Minibinder variants against a Streptomyces DUF5133 domain-containing protein

Target sequence: MLMPNETVITDVLRSYRVQESRMLRDPSDPESRARFQDAAYTLCVLMGRRTPLEAARLAERHLAALRDREGHATTTGEDIVQEPARS

Starting binder: SADEFRKLSLEELIERASKSDRGKRFIRIFRRLVERIYGSKEEVDRELRSLVIAFLLFELWIAQ

Structure prediction before any mutation:
Amino acid sequence: MLMPNETVITDVLRSYRVQESRMLRDPSDPESRARFQDAAYTLCVLMGRRTPLEAARLAERHLAALRDREGHATTTGEDIVQEPARS
Amino acid sequence: SADEFRKLSLEELIERASKSDRGKRFIRIFRRLVERIYGSKEEVDRELRSLVIAFLLFELWIAQ
């Protein structure tokens, strides 16, 4: 399965959420709905999921895992250094 | 099918995906994105190839 670059996932997810927000503010505008549907479809293709909700949740998990790895490496590294002595 | 797409050149894949307005927009967006990320044409073409194949497979999947 395709493993997309973090920057690609971030940009596509952000666009999806921007277009969702715009559509919710003007739900009767057919252009806003079309833009949201297009952004949602693009996210589904990228994440390999049939629904935008599943695609968005998968994208969020992927980005959160990468963020945790970077943040925990900076903050948690001292605690992890203690762990090798145990075992 | 996935095997048939993997035999095609990037130009042939782009031509197939570009037959629809949705495919044209997909390619335009992702070409700009991958060109920002990657420094060599070989890397850009490889990533774009993977994305265009994913688009074509997704279209077949939802059409069934």

All structures here are predicted, and the changes in binding come from a computational assessment of those structures, not from measurement.

1. The first mutation is F5->I, and it is expected to help. Position 5 sits in helix 1 of the binder, where neither phenylalanine nor isoleucine keeps a consistent contact with the target. The smaller side chain may suit the binder's own fold better, but the interface contacts do not explain the gain. The I5 variant becomes the incumbent, the best design so far and the one on which the next step is built.

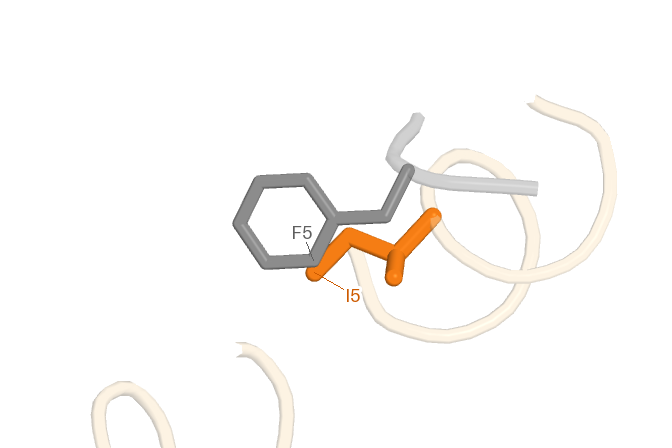
The binder's F5->I site, with no target residue near enough to draw; in the close-ups the old side chain is gray, the new one orange and target residues blue. Here and below, any dashes link polar atoms that lie close in one sampled model; only those that persist from model to model count as bonds in the text.

2. With I62->L, in helix 4, predicted affinity stays about where it was. The isoleucine only grazes target R50, whereas the leucine rests against both R50 and Y41. Moving the branch point seems to let this side chain lie closer to the target without adding anything of value, and the incumbent keeps I62.

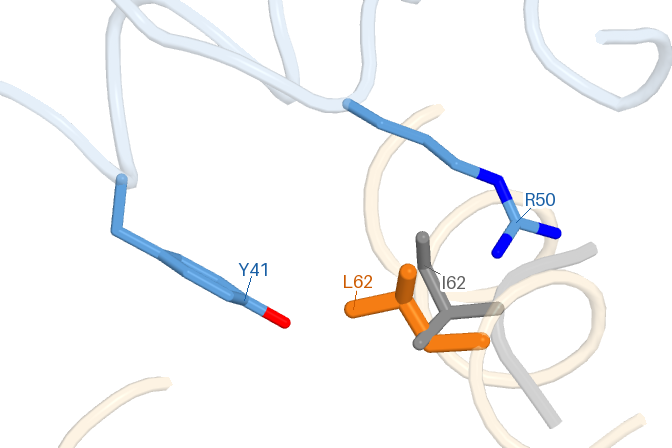
I62->L in the binder, beside target Y41 and R50.

3. F58->K makes the binder far less likely to bind, by the model. From helix 4, the phenylalanine ring lies against target Y41, C44 and V45, a largely nonpolar patch. The lysine variant cannot be placed on the target with confidence, so there are no new contacts to interpret. The likely trouble is that a flexible, charged side chain cannot replace the ring's broad face and is costly to bury on such a surface. F58 stays.

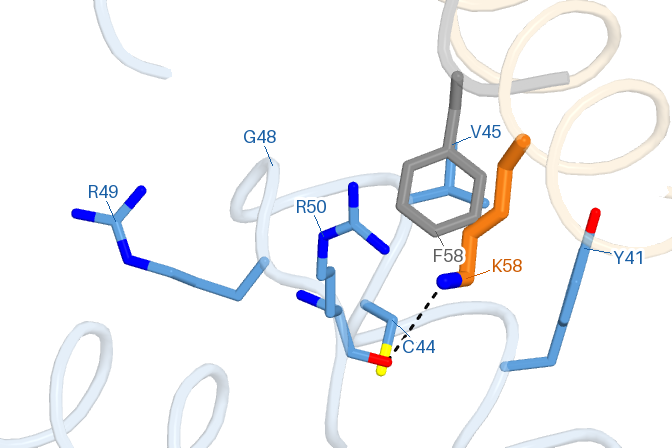
F58->K, shown with target Y41, C44, V45, G48, R49 and R50.

4. Predicted affinity falls with S50->V, also in helix 4. The binder's serine brushes target L2, and the valine holds no lasting contact at all. So faint a contact is a thin explanation for the loss. Valine's β-branched side chain is also a poor fit for helices, which may contribute. The mutation is dropped.

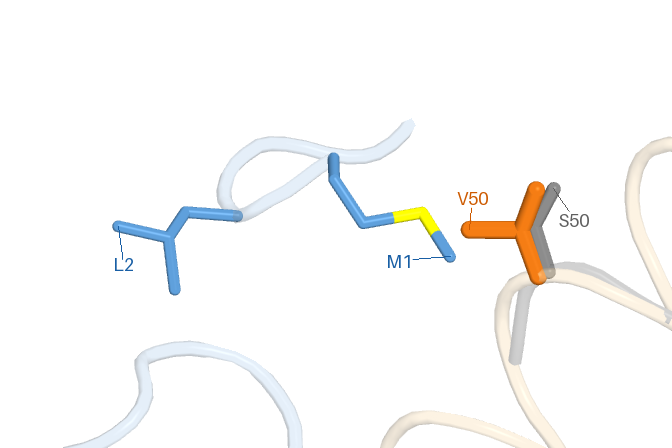
The binder's S50->V site, with target M1 and L2.

5. At the same position, S50->Y is expected to hurt. The tyrosine does settle against target L2, which the serine hardly reaches, so the contacts alone do not account for the result. Since a larger side chain does worse whether it engages L2 or not, I would infer that this spot prefers something small and polar. The incumbent retains S50.

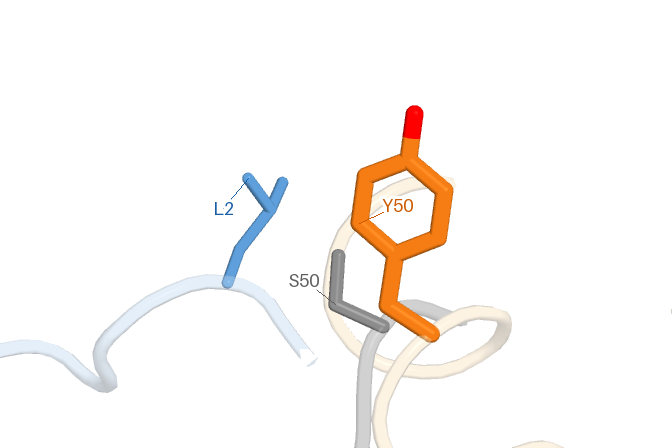
S50->Y, drawn with target L2.

6. E43->V leaves the predicted affinity essentially unchanged. This helix 4 position has no persistent contact with the target as either glutamate or valine. Exchanging a charge for a nonpolar group is a big chemical change, but here it apparently falls outside the binding surface. E43 is kept.

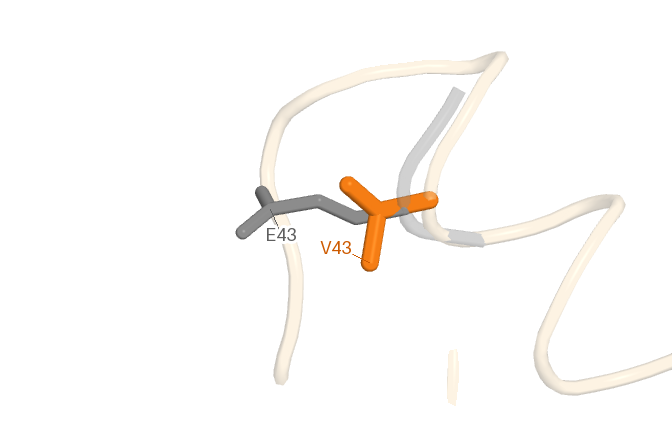
The binder's E43->V site, where no target residue is within drawing range.

7. The model rates L51->I, in helix 4, as less likely to bind. The leucine makes glancing contact with target L46, while the isoleucine leans on target L2 instead. The two side chains are the same size and similarly hydrophobic, which points to shape: branching next to the backbone may direct the bulk toward a less useful part of the target, or sit less well in the helix. L51 remains in the incumbent.

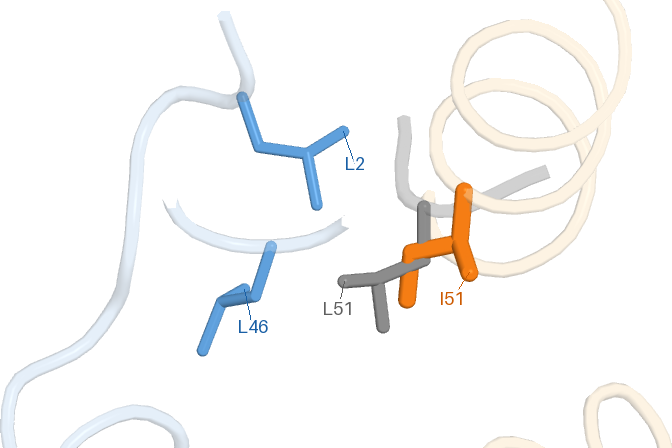
L51->I, with target L2 and L46.

8. In helix 3, F30->M raises the predicted affinity. The phenylalanine presses against target V8, V12 and T42, whereas the methionine only skims V12 and T42. Nearby, binder R25 now packs against target D38, and binder R22 loses its salt bridge to that aspartate. Lighter contact is not an obvious route to a better interface. One reading is that the rigid ring crowds this spot and a slimmer side chain lets the helix settle more comfortably. M30 joins I5 in the incumbent.

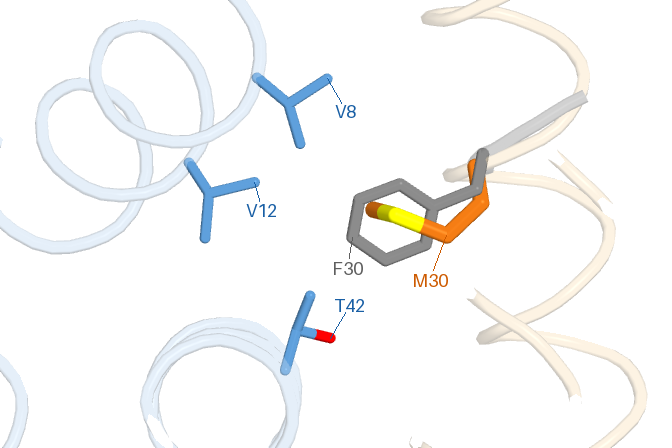
F30->M, alongside target V8, V12 and T42.

9. W61->Y, near the end of helix 4, is expected neither to help nor to hurt. The tryptophan spreads across the target loop at G48, R49 and R50. The tyrosine confines itself to R50, with packing and a backbone hydrogen bond, while binder F58 picks up contact with target R49. These gains plausibly offset the smaller ring's reduced coverage. The incumbent keeps W61.

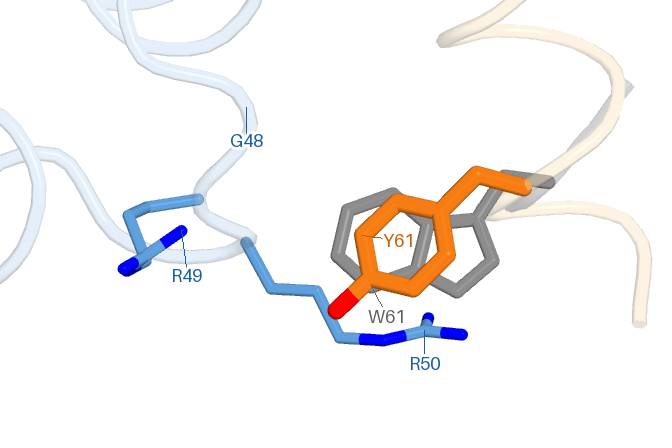
W61->Y at the target loop residues G48, R49 and R50.

10. With L51->Y, the design is more likely to bind, by the model. Where the leucine just reaches target L46, the tyrosine nestles against P4, V8 and L46, and binder F58 also gains contact with target R49. The longer aromatic side chain appears to span a nonpolar surface that joins the target's N-terminal segment to the helix bearing L46. Neither leucine nor isoleucine covers that surface, so reach and shape seem to matter more than hydrophobicity alone. Y51 is carried forward with I5 and M30.

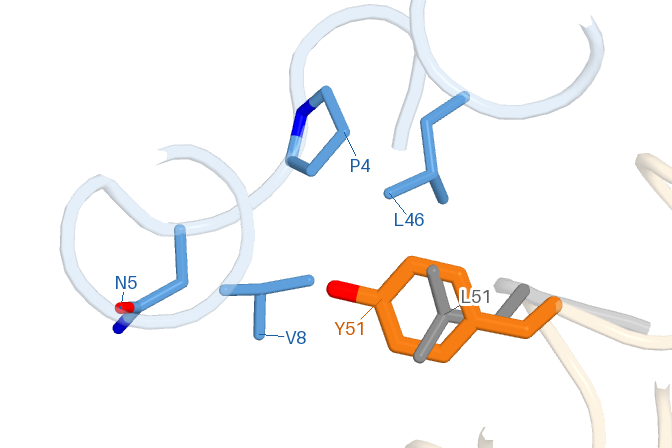
L51->Y, shown with target P4, N5, V8 and L46.

11. I29->F, in helix 3, makes no clear difference to predicted affinity. The isoleucine sits against target D38, but the phenylalanine meets V12, S15 and T42. The binder shifts on the target, and its F58 loses contact with target R49. The ring seems to find new packing at the price of the existing arrangement, for no net benefit, and I29 stays.

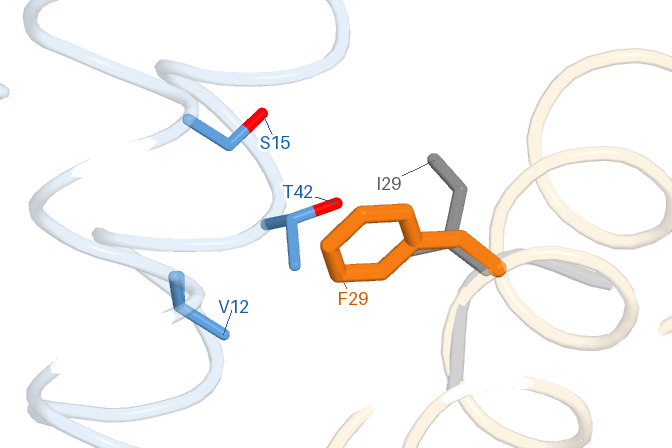
I29->F with target V12, S15 and T42, the old binder superimposed on the new pose.

12. Predicted affinity holds level with R25->H, in helix 3. The arginine both packs against target D38 and forms a salt bridge with it, and the histidine preserves only the packing. Elsewhere, binder M30 meets target V8, binder I37 meets target N5, and binder Y51 hydrogen-bonds to the backbone of N5. Either these adjustments compensate or the salt bridge is worth little to begin with. R25 is retained.

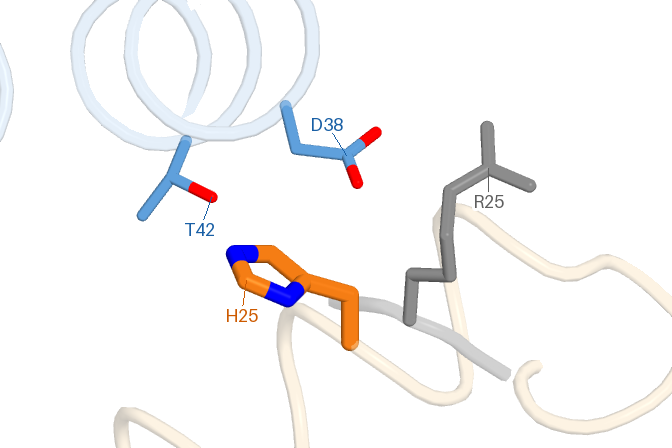
R25->H, next to target D38 and T42.

13. Further along helix 3, L33->H is about as likely to bind as the incumbent, by the model. The leucine lies against target V8 and D11. The histidine lies against D11 and V12 and adds a hydrogen bond to D11, as suits a polar ring beside a carboxylate. Binder M30 also closes on target V12 and T42, but binder R36 comes near the like-charged target R14. That repulsion, or the cost of stripping water from the histidine, may cancel the gains. L33 stays.

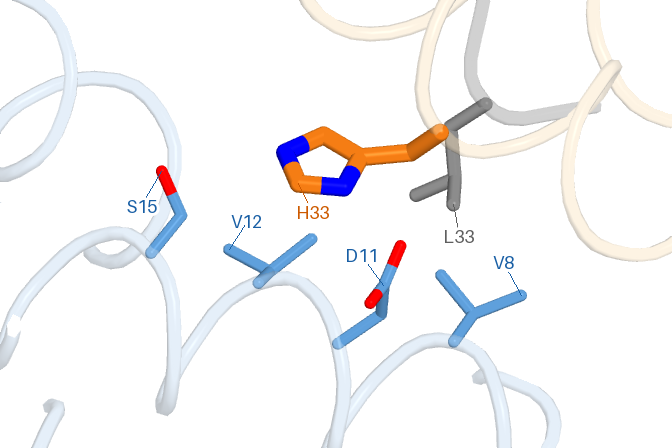
L33->H, with target V8, D11, V12 and S15.

14. F26->W has little effect on predicted affinity. The helix 3 phenylalanine covers target T42 and V45, and the larger indole extends that coverage to L46. Binder M30 gains contact with target V8, and binder Y51 hydrogen-bonds to the backbone of target N5. In exchange, binder Y51, F55 and W61 lose their packing against target P4, Y41 and R49, respectively. The extra bulk seems to redistribute contact without improving the overall fit, so the incumbent keeps F26.

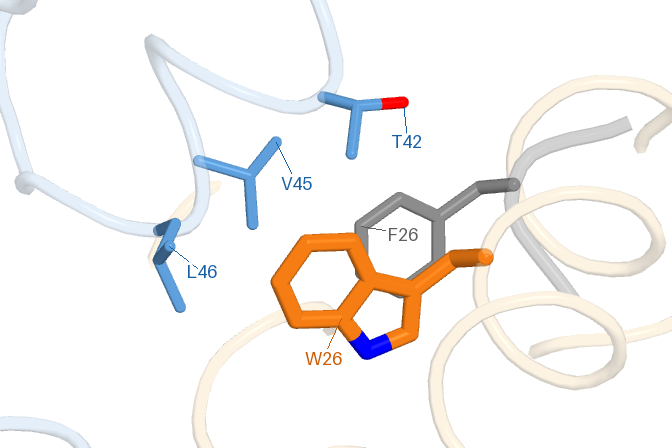
F26->W, drawn with target T42, V45 and L46.

15. The next step, M30->S, is predicted to be roughly neutral. In the incumbent, the methionine has only a light touch on target V8, T42 and L46. The serine has no regular contact, and binder Y51 slips off target P4. That so small a residue does about as well suggests the gain in step 8 comes more from removing phenylalanine than from anything methionine supplies, although serine is tested only with Y51 present. M30 is kept.

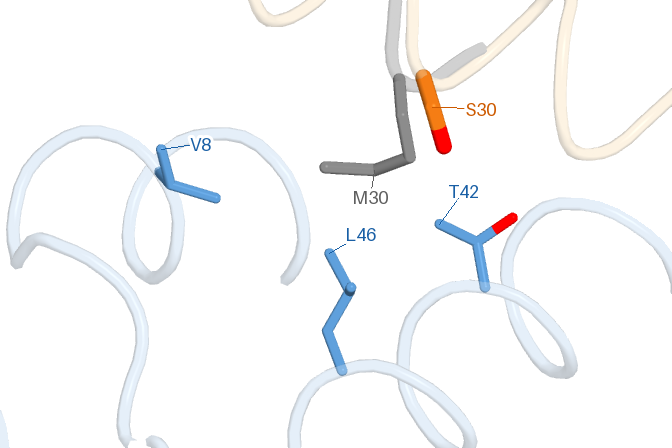
M30->S, beside target V8, T42 and L46.

16. R25->L brings no appreciable change in predicted affinity. Like histidine, the leucine stays against target D38 but gives up the salt bridge, and this time binder R22 pairs with D38 instead. Binder M30 gains target V8 and binder Y51 hydrogen-bonds to the backbone of target N5, while binder F55 loses target Y41. Taken with step 12, this suggests that a positive charge at position 25 is dispensable. With no advantage to the swap, R25 remains.

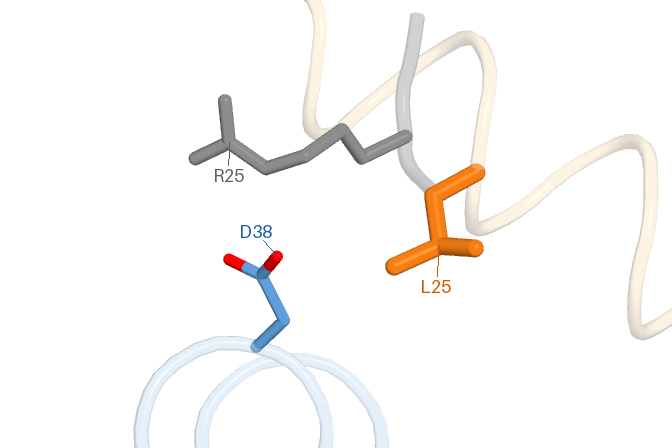
R25->L, shown with target D38.

17. F58->W is expected to hurt. The incumbent's phenylalanine reaches from target Y41, C44 and V45 to the loop residues G48 and R49. The tryptophan keeps the helical contacts but loses the loop, and binder W61 also comes away from G48 and R49. The indole is probably too bulky to sit here while helix 4 stays close to the loop. The penalty is milder than for lysine, consistent with a site that favors a nonpolar ring of phenylalanine's size. The mutation is not kept.

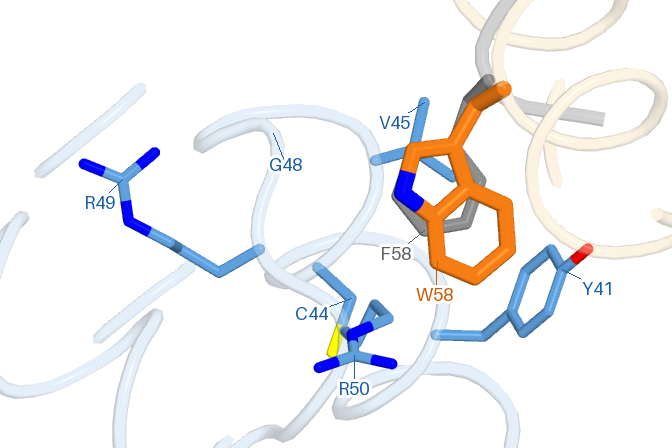
F58->W, with target Y41, C44, V45, G48, R49 and R50.

18. After L33->M, predicted affinity is much the same. The methionine keeps the leucine's contact with target D11 and trades V8 for V12. One nonpolar contact replaces a similar one, and together with the histidine result this suggests a position tolerant of medium-sized side chains. The incumbent keeps L33.

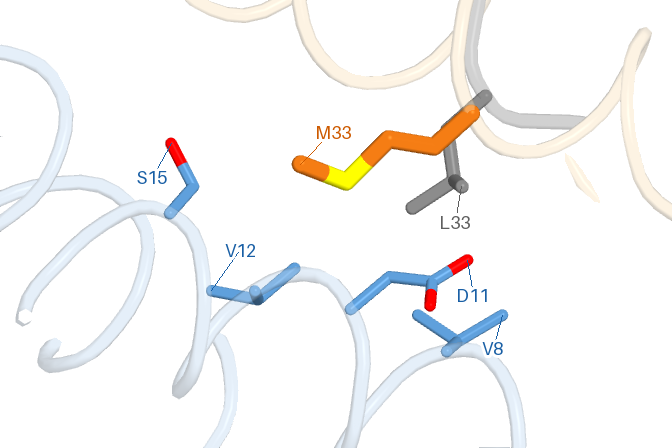
L33->M, alongside target V8, D11, V12 and S15.

The best design overall carries F5->I/F30->M/L51->Y. Its predicted affinity is far higher than that of the starting binder, and its interface is modelled with confidence.

Final binder: SADEIRKLSLEELIERASKSDRGKRFIRIMRRLVERIYGSKEEVDRELRSYVIAFLLFELWIAQ

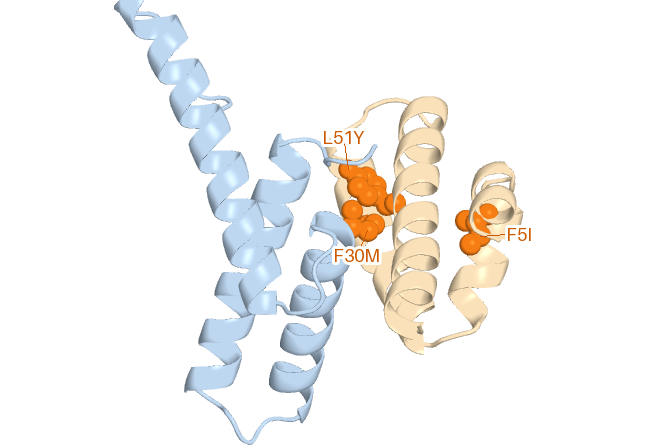
The whole final complex, with the target pale blue, the binder pale orange and the side chains that differ from the start as orange spheres.

The predictions favor a binder that uses helices 3 and 4 to set well-fitted aromatic rings on the target's nonpolar surfaces. Binder position 58 is the most sensitive of those tested, and prefers phenylalanine over target Y41, C44, V45 and the adjoining loop. Position 51 does best with tyrosine, which reaches target P4, V8 and L46. The other aromatic sites tested allow more latitude: phenylalanine or tryptophan at 26 against target T42 and V45, and tryptophan or tyrosine at 61 against the loop around target R50.

Around these, binder positions 25, 29, 33 and 62 accept the alternatives tried, and a new contact or hydrogen bond there brings no predicted gain. The final interface also has binder R36 salt-bridged to target D11, binder I37 against target T7, binder F55 against target Y41 and V45, and binder E59 hydrogen-bonded to target Y41. None of those binder residues is mutated, so their importance is untested.

The model prefers methionine to phenylalanine at binder position 30, with serine doing about as well as methionine, and it prefers isoleucine to phenylalanine at position 5, away from the interface. What the predictions advise against in the binder is lysine or an oversized ring at 58, isoleucine at 51, and valine or tyrosine in place of the small serine at 50.